Substitutions in a minibinder against an Actinomycetes polyketide cyclase

Target, polyketide cyclase from Actinomycetes: MWTEADFDQMSWHDCAVHAIAVEPAPPHPGRLLVDLDYIVEWVRPTPPEDAFSFWLCPATLVFDEAWDLVGDVNLEGFSFELSLETLQRSGPDEHGAFEWTLVGHEFTLALCATGFTQYLRRPPVRSPHQRLTVSERGGLSFDRRGYAG

Starting minibinder: MRSFELKVNVDILKKGPTREIEIKNGDHIRKARVSIFDDDDDDDDELYIVLELLGPRNDSDGLVFILFVTKVTPDEIDEQIEFMKKEVEKLLD

Predicted starting complex, target first:
């Protein structure tokens, strides 16, 4: 389980996105959920390999108390493979809230929230690709449950 | 939710077959659109499947928006649609 306290140790560069949900959470602010393949480790090639491989975890990224979500998701002009380029954090404000921006190749989402939680749902899987197949990742999920606890 | 503005452009629905499925939301039925298409780069037998929840996008109706976008093989299509349906129903529960 990872939180905003771990932000400086985390990188979402090239992480594949499989699903996005936005839901209300009355009496609280809303919620943003993202199902992604989190790259835990980039593995340098060892001959005869000539490209990186990856240790990947199917993950649920949750901004549980989120507001002022603004964004754009565009599947029209490109590959239908959504991926993150970076997660940006600005702030906090005087109340402890941050501005978060999920910047991706085919989407951008900006929101306010005090933090996030990311659940790594399964042990890492070694792959030559940055995106797991449905079979490799055990399907699509927004479960808030880590494999280690 | 205080404020949500999300633009989603999925005009790709014109490139492949689509289905409309029913999603259980308590005592109500919501609709979702499933679009299935082949990538122009036909190097493999995998297809893109996109599921989007239809209907009102406001706080009074619960879940505002959900989008699934993933790559599947042809023989995984029906199984994956059923799985996506169950995940959406779980969120709406």
């Amino acid at each position: 389980m990872w939180t905003e306290a771990d932000f400086d140790q985390m990188s979402w560069h090239d992480c594949a996105v499989h699903a996005i949900a936005v839901e209300p959470a009355p009496p609280h602010p809303g919620r943003l959920l993202v199902d992604l393949d989190y790259i835990v480790e980039w593995v340098r090639p060892t001959p005869p390999e000539d490209a990186f491989s990856f240790w990947l975890c199917p993950a649920t990224l949750v901004f549980d108390e989120a507001w002022d979500l603004v964004g754009d998701v565009n599947l029209e002009g490109f590959s239908f493979e959504l991926s993150l380029e970076t997660l940006q954090r600005s702030g906090p404000d005087e109340h402890g809230a941050f501005e978060w921006t999920l910047v991706g190749h085919e989407f951008t989402l900006a929101l306010c929230a005090t933090g996030f939680t990311q659940y790594l749902r399964r042990p890492p899987v070694r792959s030559p690709h940055q995106r797991l197949t449905v079979s490799e990742r055990g399907g699509l999920s927004f479960d808030r449950r880590g494999y280690a606890g | 939710m205080r404020s949500f503005e999300l633009k989603v452009n999925v005009d790709i629905l014109k490139k492949g077959p689509t289905r409309e499925i029913e999603i259980k939301n308590g005592d109500h039925i919501r609709k979702a659109r499933v679009s299935i298409f082949d990538d122009d780069d036909d190097d493999d037998d995998e297809l893109y499947i996109v599921l989007e929840l239809l209907g009102p996008r406001n706080d009074s109706d619960g879940l505002v928006f959900i989008l699934f976008v993933t790559k599947v093989t042809p023989d995984e299509i029906d199984e994956q649609i059923e799985f996506m349906k169950k995940e959406v129903e779980k969120l709406l529960d």

All structures and binding changes described here were computed, and none was measured.

1. Relative to the starting design, F to Q at binder position 83 was predicted to strengthen the interaction. In the binder's helix, F83 had rested against target G139 and L140. Q83 kept the G139 contact and hydrogen-bonded to the L140 backbone, suggesting that this loop suited a polar partner. Binder V50 and L67 also gained contact with target L75. This mutant became the reference, the best design so far and the basis for subsequent substitutions.

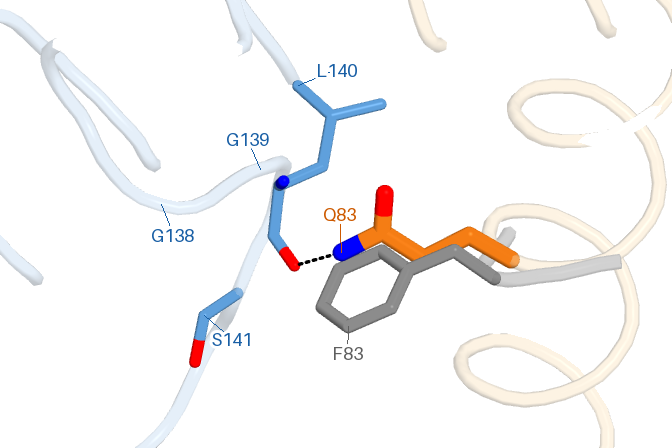
F to Q at position 83 beside target G139 and L140, with the old side chain gray, the new one orange and target residues blue. Only one of the repeated predictions is pictured each time, with dashes for its possible hydrogen bonds; only those that persist from model to model count as bonds in the text.

2. The binder with L to F at position 13 and D to T at position 40 was a comparable predicted hit to the reference. Both sat in loops, where L13 had grazed target L75, E76 and F78, and D40 had touched F78. Neither replacement held a lasting contact, so these interactions appeared peripheral. The pair was not kept.

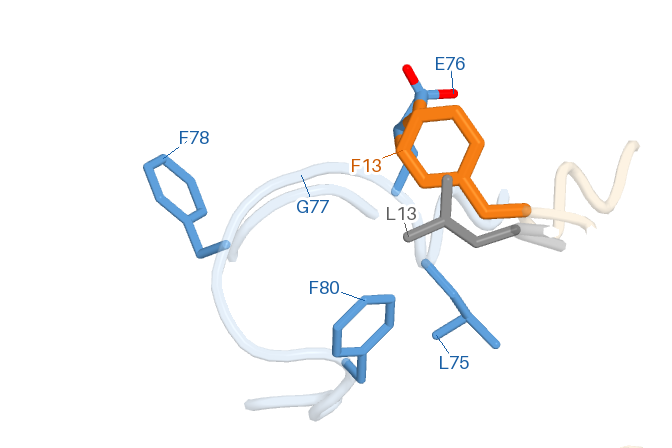
L to F at position 13, near target L75, E76 and F78.

3. The modelled effect of L to A at position 13 with L to I at position 67 was neutral. Binder A13 gained a backbone hydrogen bond to target L75 and touched E76. In the fifth strand, I67 kept the backbone bond to target I20 but lost leucine's contacts with V73 and L75. Gain and loss may have cancelled, and the reference stood.

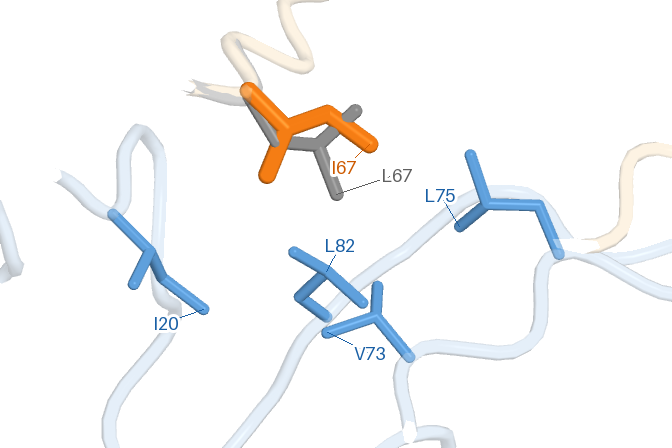
L to I at position 67, among target I20, V73, L75 and L82.

4. D to G at position 59 was predicted to be affinity-neutral. This binder loop residue had only brushed target P24, and glycine made no persistent contact, so there was probably little to lose. It was not adopted.

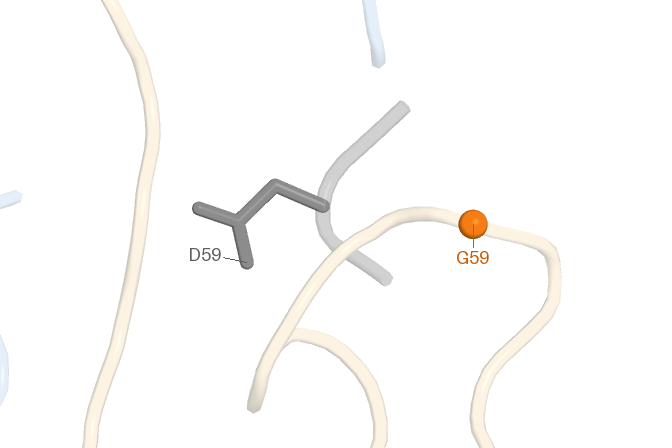
D to G at position 59, with the old binder overlaid on the new pose and no target residue near enough to draw.

5. The mutant with D to S at position 11 bound no differently in the prediction. Binder D11, in the loop after the first strand, had placed its negative charge near target E76. Serine hydrogen-bonded to E76 instead, kept the backbone bond to L75 and added one to V73. Binder E5, however, lost its backbone bond to target L69, possibly offsetting the gain. D11 stayed.

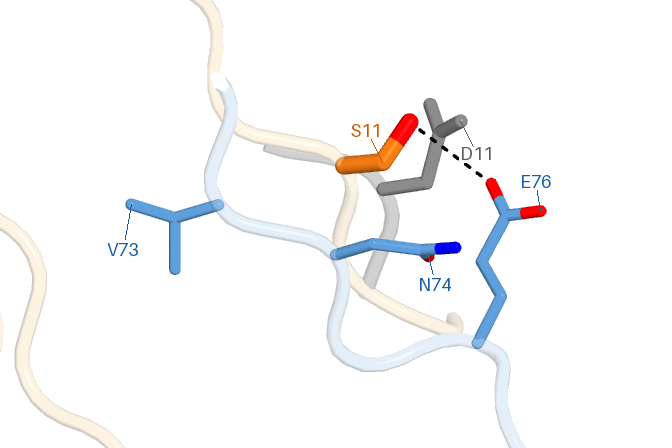
D to S at position 11, beside target V73, N74 and E76.

6. Introducing Y to F at position 48 left predicted binding intact. The ring, on the binder's fourth strand, still lay against target F80 and E81, but its hydrogen bond to E81 was gone. The hydroxyl seemed dispensable, though Y48 was retained.

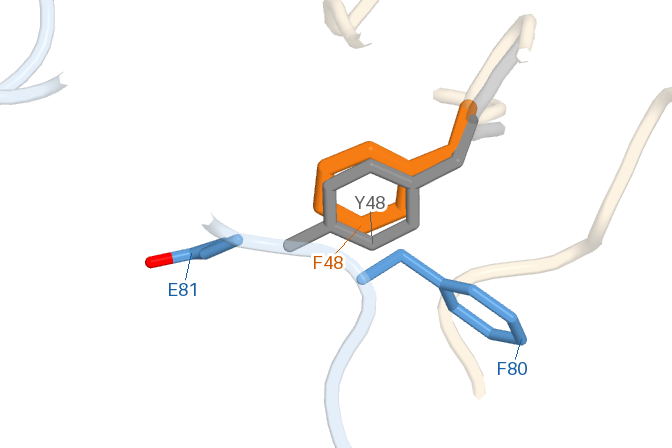
Y to F at position 48, against target F80 and E81.

7. Relative to the reference, L to K at position 67 weakened the predicted interaction. Binder L67 had bonded to the backbone of target I20 and nestled against V73 and L75. Lysine lost all of this and only skimmed H18 and L140. Since isoleucine had been tolerated in mutant 3, the likely problem was a charge in a hydrophobic patch, disrupting the strand pairing. L67 stayed.

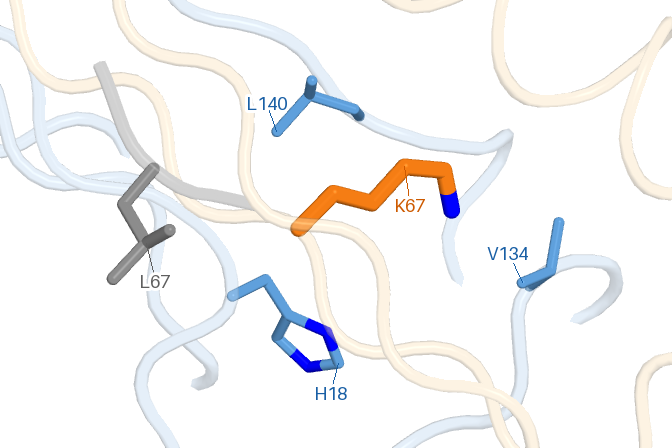
L to K at position 67 near target H18, V134 and L140, with the old binder overlaid on the new pose.

8. The binder with D to K at position 11 was expected to be about as strong a hit as the reference. Lysine removed the like-charge pairing with target E76 and made backbone bonds to V73 and L75, but formed no salt bridge. As with serine, relieving the repulsion brought no net benefit, and the substitution was dropped.

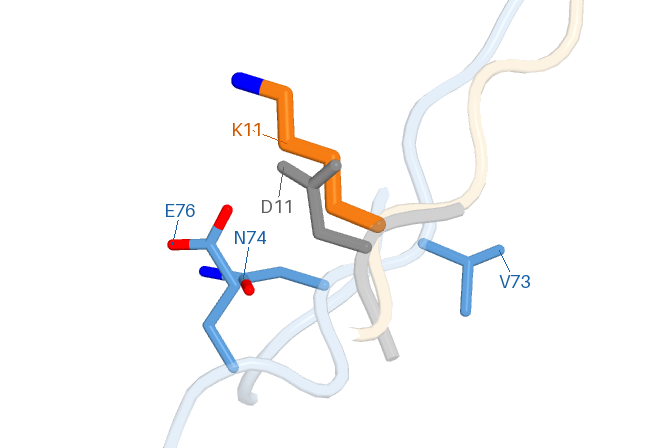
D to K at position 11, beside target V73, N74 and E76.

9. The effect of N to D at position 9 on computed binding was neutral. This residue of the binder's first strand kept its backbone bond to target V73 and added one to G71, but brought a negative charge near D72. The two effects may have balanced, and N9 remained.

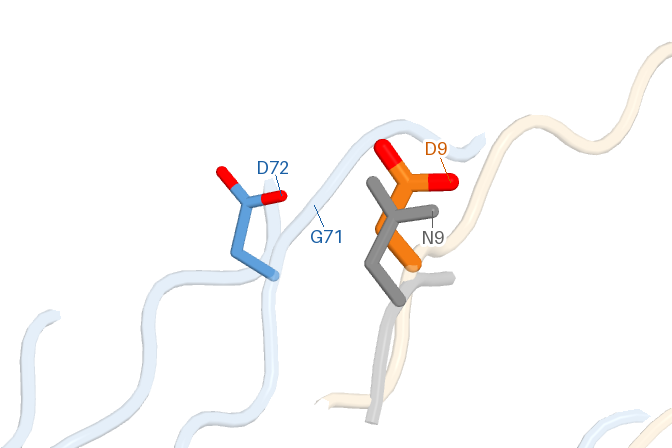
N to D at position 9, near target G71 and D72.

10. R to S at position 2 with F to E at position 65 was predicted to be affinity-enhancing. Near the binder's N terminus, R2 had leaned on target W67, whereas S2 just reached D68. In the fifth strand, E65 kept the backbone bond to target V22 but gave up the ring's contact with it. Meanwhile, binder F4 gained contacts with target E23 and R31 and a backbone bond to L69. Removing bulk may have let F4 settle in, but neither substitution was tested alone. Both entered the reference.

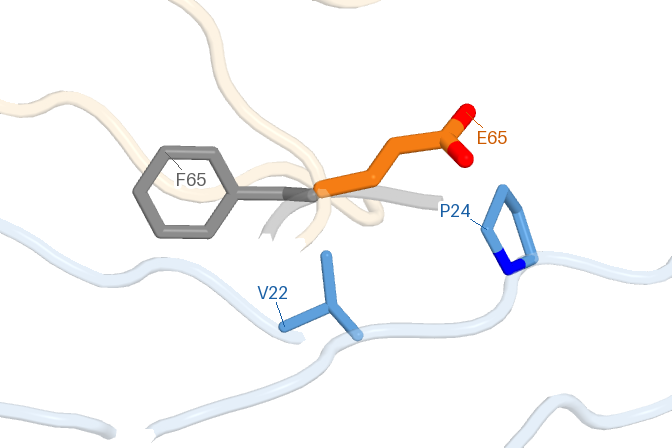
F to E at position 65, near target V22 and P24.

11. For the mutant with I to V at position 12, modelled binding was unchanged. Neither side chain in this binder loop made a stable contact with the target, which probably explained the indifference. I12 was kept.

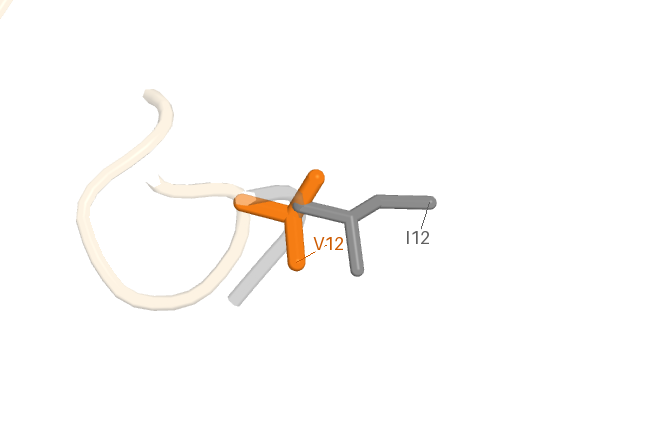
I to V at position 12, with no target residue near enough to draw.

12. Introducing N to K at position 9 neither raised nor lowered predicted binding. Binder K9 preserved the backbone bonds to target V73 and L75 and added contact with E76. Together with the aspartate result, this suggested that the backbone mattered more here than the charge. The reference was unchanged.

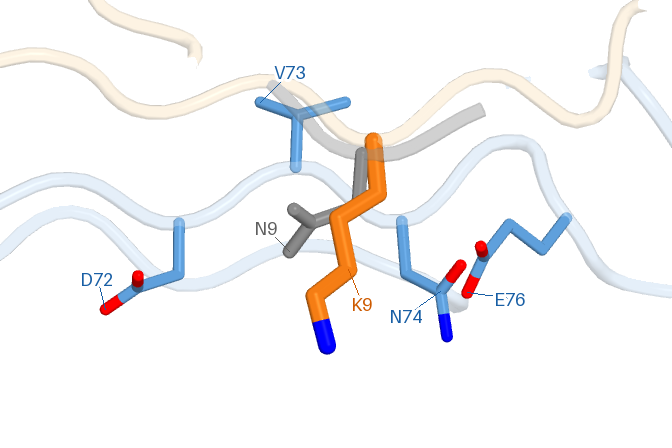
N to K at position 9, alongside target D72, V73, N74 and E76.

13. Compared with the reference, F to S at position 68 made the predicted interaction stronger. On the binder's fifth strand, F68 had contacted target A19, L140 and F142, while serine touched only L140. Binder L67 regained target L75 and Q83 regained G139, although V50 lost L75. The smaller side chain may have let its neighbors seat better, but the contacts did not fully explain the gain. This mutant became the reference.

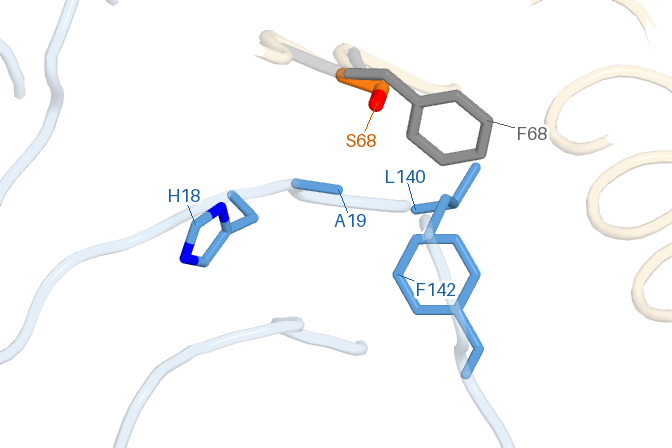
F to S at position 68, near target H18, A19, L140 and F142.

14. The binder with S to G at position 3 and T to E at position 70 was a far weaker predicted hit, with no reliable placement on the target. Binder S3 had made backbone bonds to target D68 and L69, and T70, in the fifth strand, had lightly touched V134. Glycine may have loosened the pairing, or glutamate may have fitted poorly near a nonpolar residue. The two could not be separated, and both were discarded.

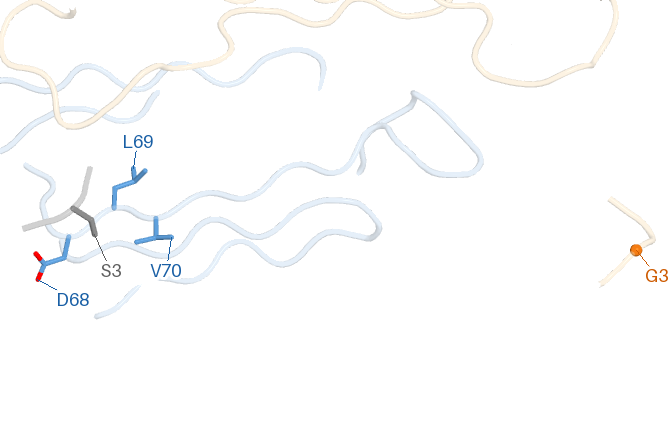
S to G at position 3 beside target D68, L69 and V70, with the mutant overlaid on the earlier pose.

15. The effect of F to V at position 4 with N to K at position 9 on predicted binding was detrimental. Binder F4, in the first strand, had filled a site lined by target residues including V22, P24, R31, W67 and L69. Valine only grazed G30 and A66 and lost the backbone bond to L69. K9 kept the bond to target V73 but lost those to D72 and L75. Because K9 alone had been neutral on the previous reference, losing the ring was the likelier cause. Neither was kept.

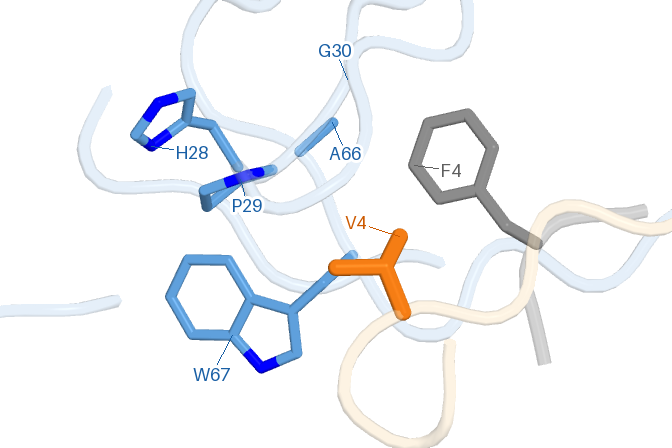
F to V at position 4 near target G30, A66 and W67, with the old binder overlaid on the new pose.

16. K to Y at position 90 was predicted to be strongly affinity-reducing, and the complex could not be modelled with confidence. In the binder's helix, K90 had formed a salt bridge with target D143, which also lay near binder E87. Tyrosine could not replace that charge and may have left the two acids uncompensated. K90 stayed.

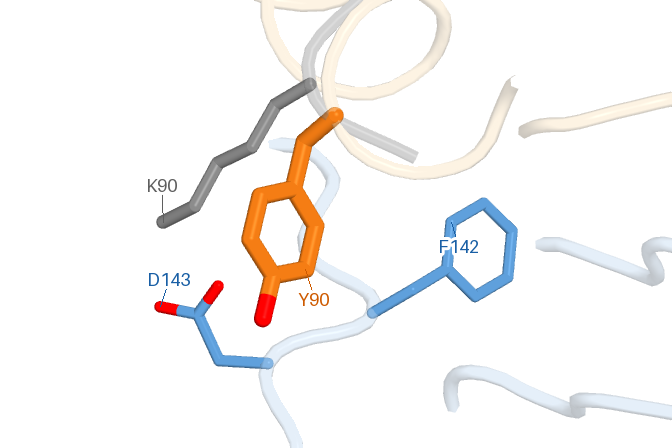
K to Y at position 90 near target F142 and D143, with the mutant overlaid on the earlier pose.

17. The mutant with S to K at position 2 and F to V at position 37 was computed to bind like the reference. Binder K2 traded serine's hydrogen bond to target D68 for a glancing contact. V37, on the third strand, still touched target F80, so a smaller hydrophobic side chain seemed sufficient. The pair was not adopted.

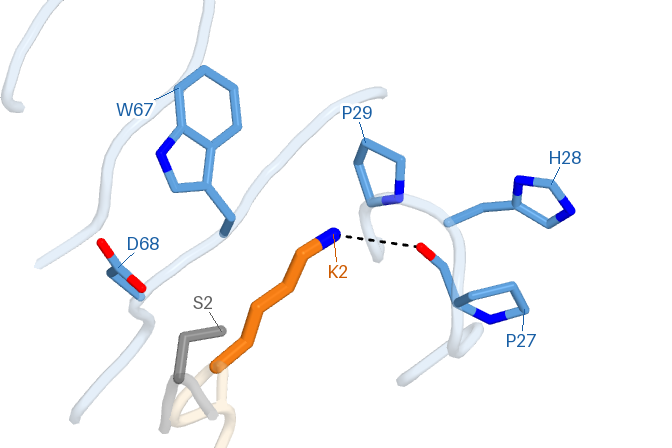
S to K at position 2, near target H28, W67 and D68.

18. Introducing D to G at position 11 sharply lowered predicted binding and left the binder's placement uncertain. Binder D11 had contacted only target E76, which hardly explained so large a loss. Serine and lysine had been tolerated on an earlier reference, so glycine's flexibility may have unsettled the end of the first strand. It was rejected.

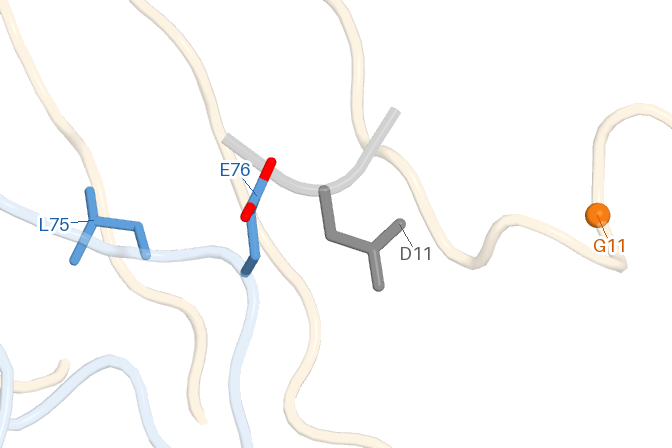
D to G at position 11 beside target L75 and E76, with the mutant overlaid on the earlier pose.

The best design was mutant 13, predicted to bind far better than the start. It carried R to S at position 2, F to E at position 65, F to S at position 68 and F to Q at position 83.

Final sequence: MSSFELKVNVDILKKGPTREIEIKNGDHIRKARVSIFDDDDDDDDELYIVLELLGPRNDSDGLVEILSVTKVTPDEIDEQIEQMKKEVEKLLD

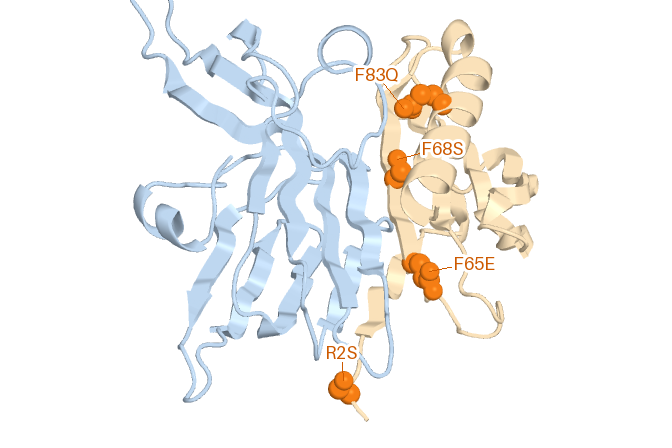
The final complex, with the target pale blue, the binder pale orange and side chains that differ from the start as orange spheres.

The predictions favored a binder that paired backbones along two target segments: binder residues 3 to 9 with target D68 to L75, and binder 65 to 69 with target H18 to V22. Among side chains, they favored a large aromatic at binder position 4 for the site around target V22 and W67, an aliphatic residue at 67 facing V73 and L75, and lysine at 90 opposite D143. Near target L140, polar residues did better than phenylalanine, with glutamine at 83 bonding to the backbone and a small serine at 68. Serine at 2 and glutamate at 65 were favored as a pair.

Binder positions 9, 12, 13, 37, 40, 48 and 59 tolerated the replacements tried. The predictions argued against lysine at 67, tyrosine at 90, glycine at 11, glycine at 3 combined with glutamate at 70, and probably a small side chain at 4.